Engineer: The target is a bacterial SAM-dependent methyltransferase.

Target sequence: MPESDRQKWNRKYDASTGPASNPSRLVTELARYLPQTGCALDVAGGAGRHAIWLAQRGLQVTLVDVAMAGLQIARQRATAAGVTLTMRELDLEQAAFPVGPWDLILSSHYLQRSLFDGYPQQLAPGGILICLQPTLENLQRHPNPSARFLLEQDELPRLVGSLEIVHYRQGWLEEGRHEAVIVARRPA

Starting minibinder: DAEELLEVAKELKEEYGMSNEEVAVDFLKQIVYGDGDLEFLAVVGKLINEDTYDLLENFSDEDFEELYDYLENAVEQDDEKLYEDILERFFRR

Analyst: All structures and outcomes here are computed, and none has been tested experimentally.

Engineer: The binder's Asp26 hydrogen-bonds to the backbone of the target's Met68, and its Glu72 to the target's Ser146. With glutamine in place of each, is the variant a stronger or weaker candidate?

Analyst: Weaker, by prediction. The variant has no reliable modelled placement on the target, and neither replacement can be blamed alone.

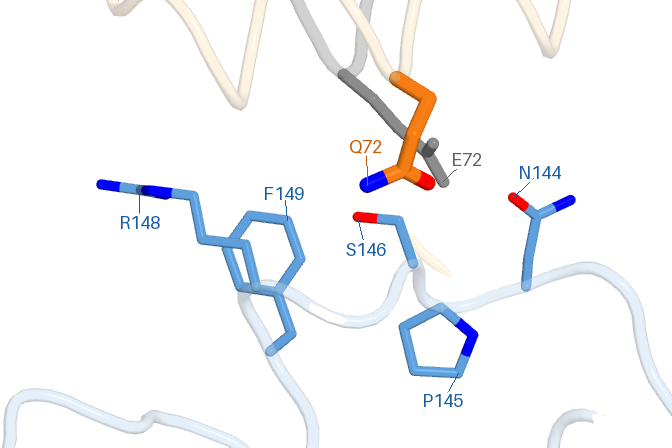
Glutamine in place of Glu72 near Ser146, Arg148 and Phe149, with the old side chain gray, the new orange and target residues blue. Dashes in these pictures mark polar contacts in a single prediction; a bond that most other predictions lack is treated as absent in the text.

Engineer: Binder Glu11 hydrogen-bonds to target Gln72 and Gln76, and binder Val75 rests on target Phe149. Phenylalanine in place of Glu11 with leucine in place of Val75: keep, cut or indifferent?

Analyst: Cut; predicted binding worsens, and the binding geometry is uncertain. Phenylalanine cannot form those hydrogen bonds, but leucine could also be responsible.

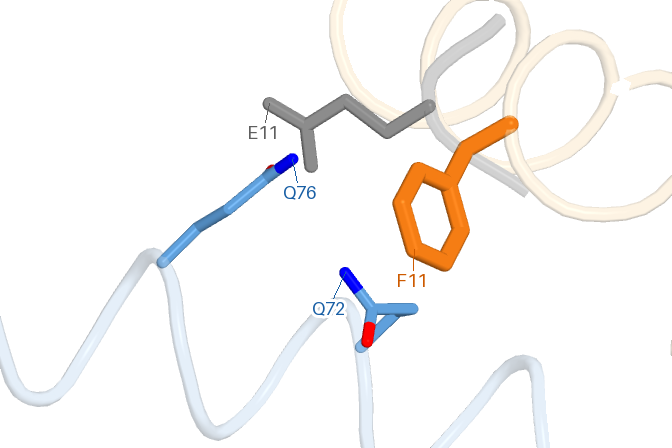
Phenylalanine in place of Glu11, near target Gln72 and Gln76.

Engineer: Assume tyrosine in place of the binder's Glu7, which only grazes target Gln76. Is binding predicted to drop?

Analyst: Yes, it is predicted to drop. No trustworthy arrangement emerges, and so marginal an original contact doesn't explain why.

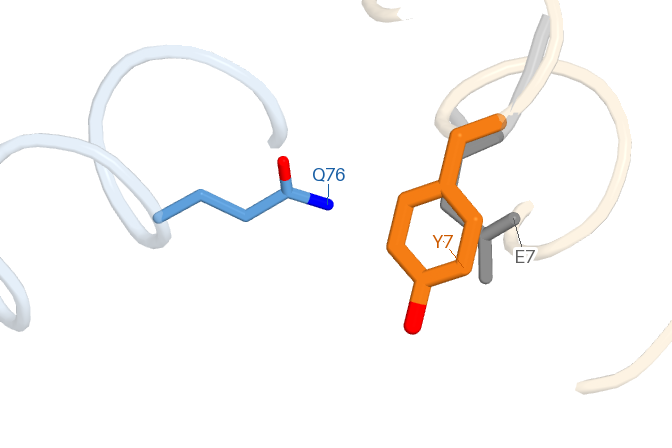
Tyrosine in place of Glu7, near target Gln76.

Engineer: What verdict would you give glutamine in place of Glu11, the binder's link to target Gln72 and Gln76?

Analyst: Favourable; predicted binding goes up, and this becomes the running best. Gln11 keeps the hydrogen bond to Gln72, while binder Asp26 gains one to the target's Ala69 backbone. These neutral partners probably need a polar group but no charge.

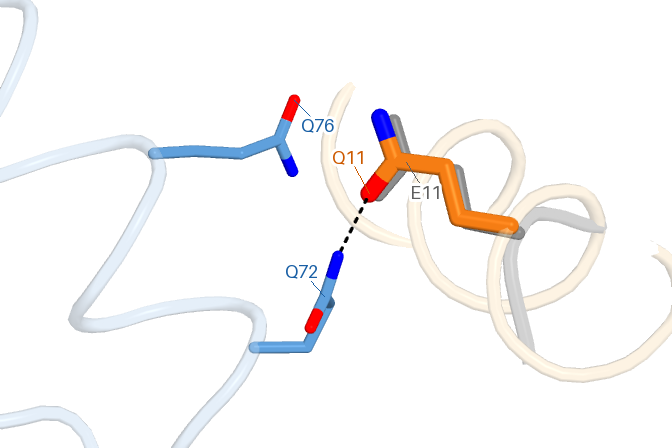
Glutamine in place of Glu11, beside target Gln72 and Gln76.

Engineer: Binder Leu38, in the third helix, lies against target Tyr13. Is tyrosine in place of Leu38 a neutral change?

Analyst: No, it brings a large predicted benefit and is carried forward. The binder shifts, with Tyr38 meeting the target's Asp5, Arg6 and Trp9 and its backbone hydrogen-bonding to Asn10. The broad ring may cover this helical surface better, though salt bridges elsewhere also rearrange.

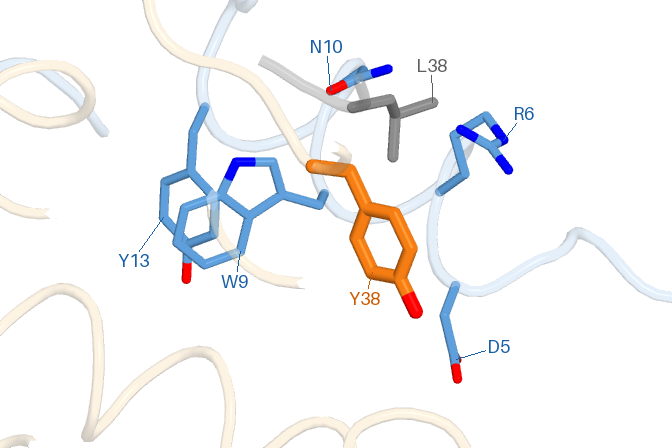
Tyrosine in place of Leu38, with target Asp5, Arg6, Trp9, Asn10 and Tyr13.

Engineer: Binder Glu76 forms a salt bridge with target Arg148. Classify glutamine in place of Glu76: enhancing, neutral or detrimental?

Analyst: Detrimental to predicted affinity. Gln76 hardly reaches Arg148. Its shape resembles glutamate's, so the missing negative charge is the likely cause.

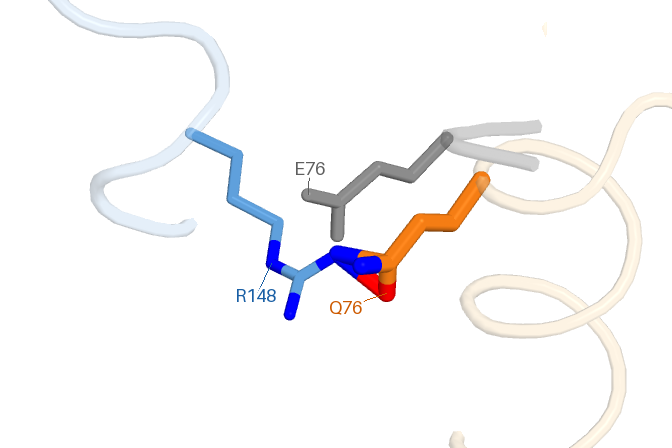
Glutamine in place of Glu76, near target Arg148.

Engineer: Binder Glu72 hydrogen-bonds to the backbone and side chain of target Ser146 and touches Phe149. Would glutamine in place of Glu72, alone, make a stronger or weaker candidate?

Analyst: Weaker, the prediction suggests. Gln72 loses those contacts and only brushes target Asn144. A carboxylate probably accepts hydrogen bonds from this loop better than an amide does.

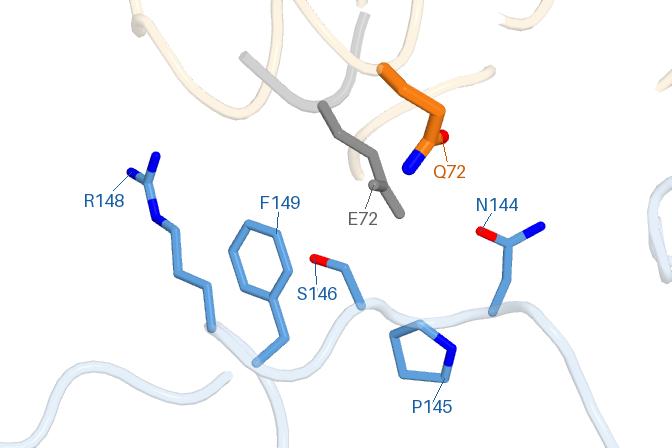
Glutamine in place of Glu72, near target Asn144, Ser146 and Phe149.

Engineer: Binder Asp26 sits against target Ala67 and Met68, hydrogen-bonding to the backbone of Met68 and Ala69. Your call on serine in place of Asp26?

Analyst: Keep; modelled binding improves, giving a new running best. Ser26 retains the backbone hydrogen bonds despite less packing. A small hydroxyl may cap this target helix without the cost of burying a charge.

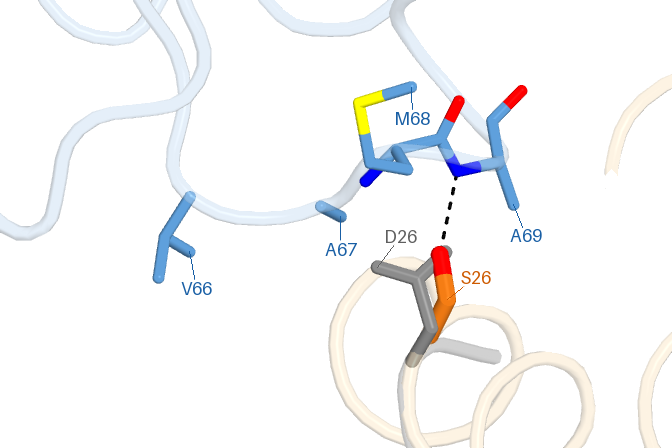
Serine in place of Asp26, beside target Ala67, Met68 and Ala69.

Engineer: Binder Tyr16 contacts target Met68 and hydrogen-bonds to Arg75, while binder Phe59 has no lasting target contact. Assume phenylalanine in place of Tyr16 and leucine in place of Phe59. Is binding predicted to drop?

Analyst: No, it's predicted to rise, and both join the running best. Phe16 stays on Met68, and Leu59 remains off the interface. The hydroxyl seems dispensable, but neither replacement can take sole credit.

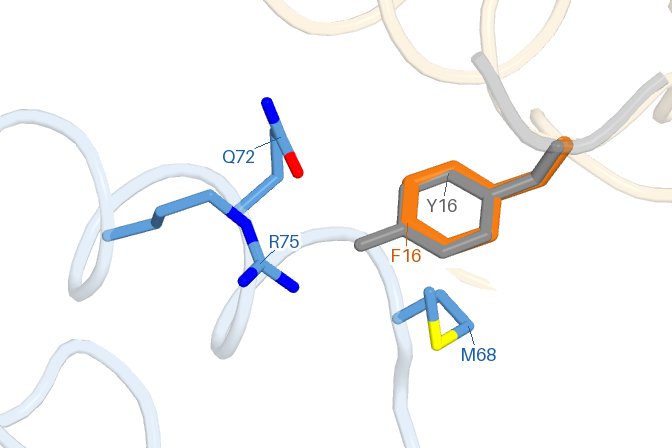
Phenylalanine in place of Tyr16, with target Met68, Gln72 and Arg75.

Engineer: Binder Phe40 leans on target Pro19. What's the verdict on leucine in place of Phe40?

Analyst: Neutral; predicted binding is about flat, so Phe40 stays. Leucine also covers Pro19, suggesting that this contact needs hydrophobic surface but not necessarily a ring.

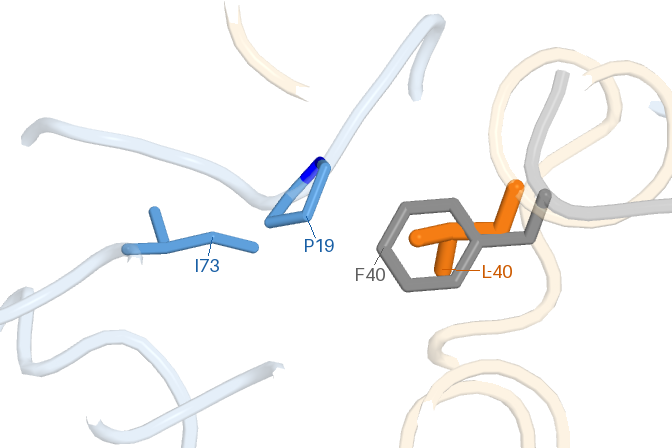
Leucine in place of Phe40, near target Pro19 and Ile73.

Engineer: Binder Tyr38 contacts target Asp5, Arg6, Trp9 and Asn10. Is leucine in place of Tyr38 neutral?

Analyst: No, it's predicted to be strongly detrimental. Of those partners, Leu38 retains only Trp9. This mirrors the earlier gain and supports the idea that the larger aromatic side chain suits this position.

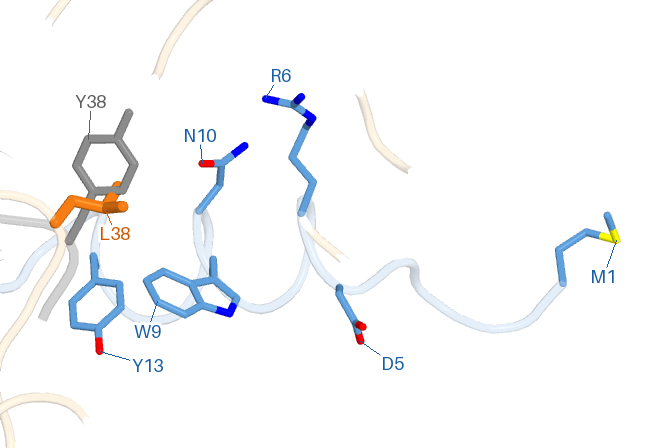
Leucine in place of Tyr38, with target Asp5, Arg6, Trp9 and Asn10.

Engineer: Binder Glu72 now has a salt bridge with target Arg148 besides its Ser146 and Phe149 contacts. How would you classify lysine in place of Glu72?

Analyst: Highly detrimental to computed affinity. Lys72 merely skims target Asn144 and Ser146. It cannot accept the hydrogen bonds and probably repels Arg148. Together with the glutamine variant, this points to a need for negative charge.

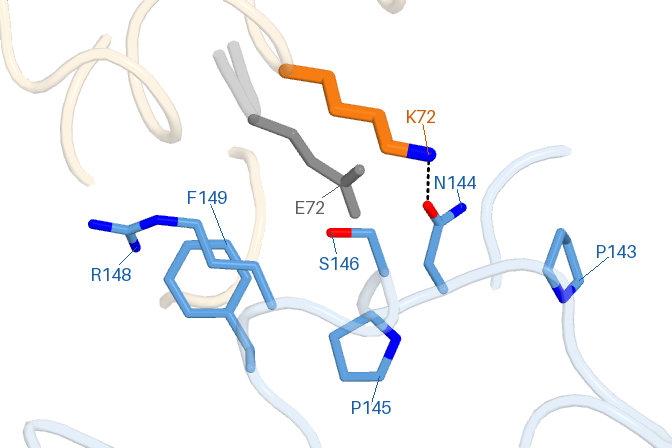
Lysine in place of Glu72, near target Asn144, Ser146 and Arg148.

Engineer: Binder Gln11 hydrogen-bonds to target Gln72 and Gln76. Binder Asp78 hydrogen-bonds to target Gln94, close to the acidic Asp91 and Glu93. Stronger or weaker with serine in place of Gln11 and asparagine in place of Asp78?

Analyst: Much weaker, as modelled. Ser11 bonds only to Gln72, and Asn78 has no persistent target contact. Serine may be too short, or losing Gln94 may outweigh any relief from repulsion; the effects can't be separated.

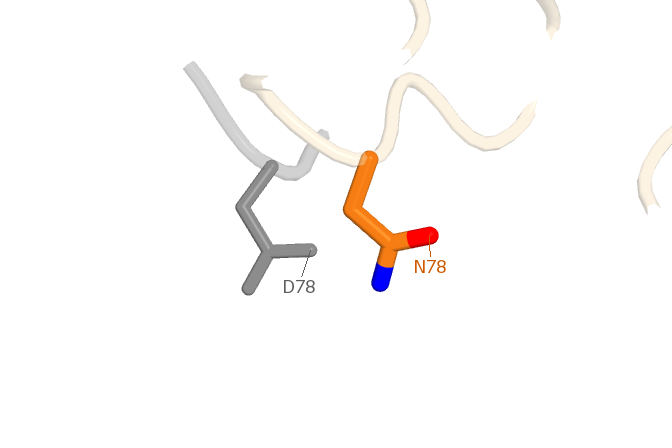
Asparagine in place of Asp78, with the old binder overlaid on the new pose and no target residue close enough to draw.

Engineer: Binder Phe27 rests on target Ala69. Isoleucine in place of Phe27: keep, cut or indifferent?

Analyst: Cut; expected binding worsens. Ile27 scarcely meets Ala69. The shorter, branched side chain probably lacks the reach to cover so small a residue.

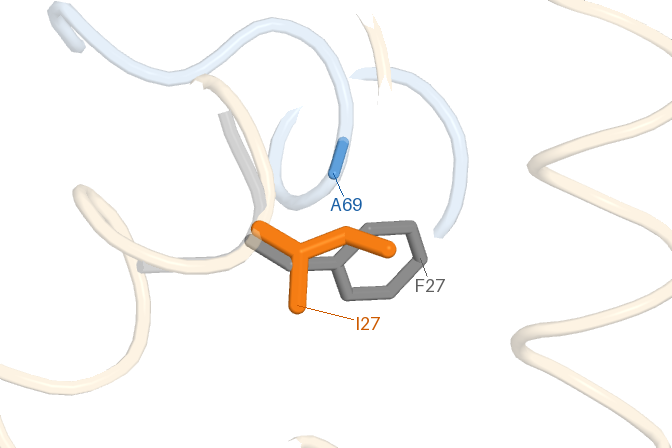
Isoleucine in place of Phe27, near target Ala69.

Engineer: Binder Gln30 hydrogen-bonds to target Asp65 and touches Ala67 and Gly70, while binder Leu56 just brushes target Asp5. Assume aspartate in place of Gln30 and arginine in place of Leu56. Is a drop in binding predicted?

Analyst: No, a rise is predicted, and both are carried forward. Yet Asp30 sits near the like-charged Asp65, Arg56 holds no consistent target contact, and binder Tyr38 loses its bond to target Asn10. The contacts don't explain the gain or show which replacement supplies it.

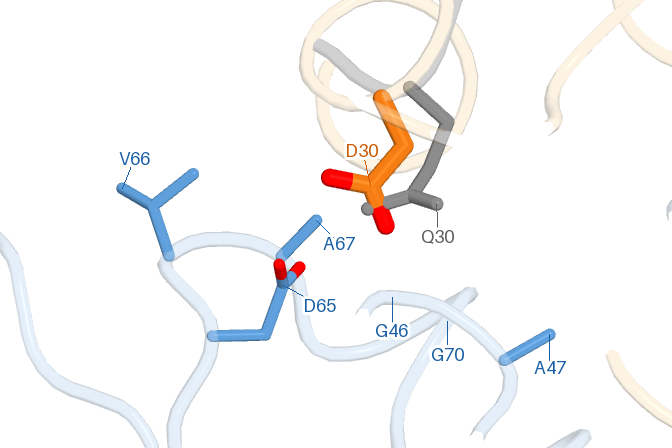
Aspartate in place of Gln30, near target Asp65, Ala67 and Gly70.

Engineer: Binder Asp35, in a loop, forms a salt bridge with target Arg49. Your verdict on glutamate in place of Asp35?

Analyst: Unfavourable; predicted binding goes down. Glu35 keeps the bridge and adds contact with target Pro19, but binder Leu5 and Phe40 come away from target Ile73. The extra length may nudge the binder out of position.

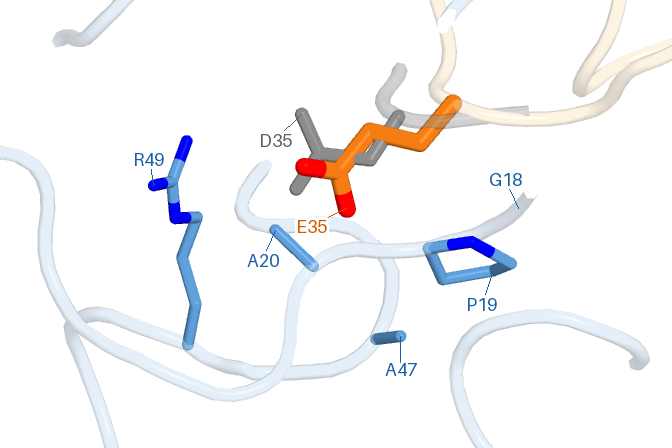
Glutamate in place of Asp35, beside target Pro19 and Arg49.

Engineer: Which design is best overall?

Analyst: The one carrying Gln11, Phe16, Ser26, Asp30, Tyr38, Arg56 and Leu59. Its modelled interface is confident, and its predicted binding is far better than the starting design's.

Final sequence: DAEELLEVAKQLKEEFGMSNEEVAVSFLKDIVYGDGDYEFLAVVGKLINEDTYDLRENLSDEDFEELYDYLENAVEQDDEKLYEDILERFFRR

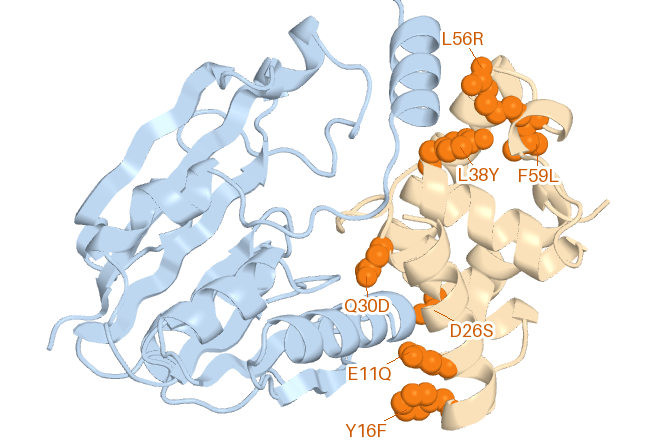
The final complex, with the target pale blue, the binder pale orange and side chains that differ from the start as orange spheres.

Engineer: What does this target want from a binder?

Analyst: The predictions favour acidic Glu72 and Glu76 facing the target's Ser146 and Arg148, and the short Asp35 at its Arg49. Along the target helix starting at Met68, they favour neutral, polar Gln11, small Ser26 for backbone hydrogen bonds, and aromatic Phe27 over Ala69. Against target Pro19, phenylalanine or leucine serves at binder position 40. Tyrosine is strongly preferred to leucine at 38, although its contacts do not persist in the final model.

They argue against removing or reversing the charge at binder position 72, neutralising 76, lengthening 35, putting isoleucine at 27 or putting tyrosine at 7. Phe16, Leu59, Asp30 and Arg56 are supported only in their pairs.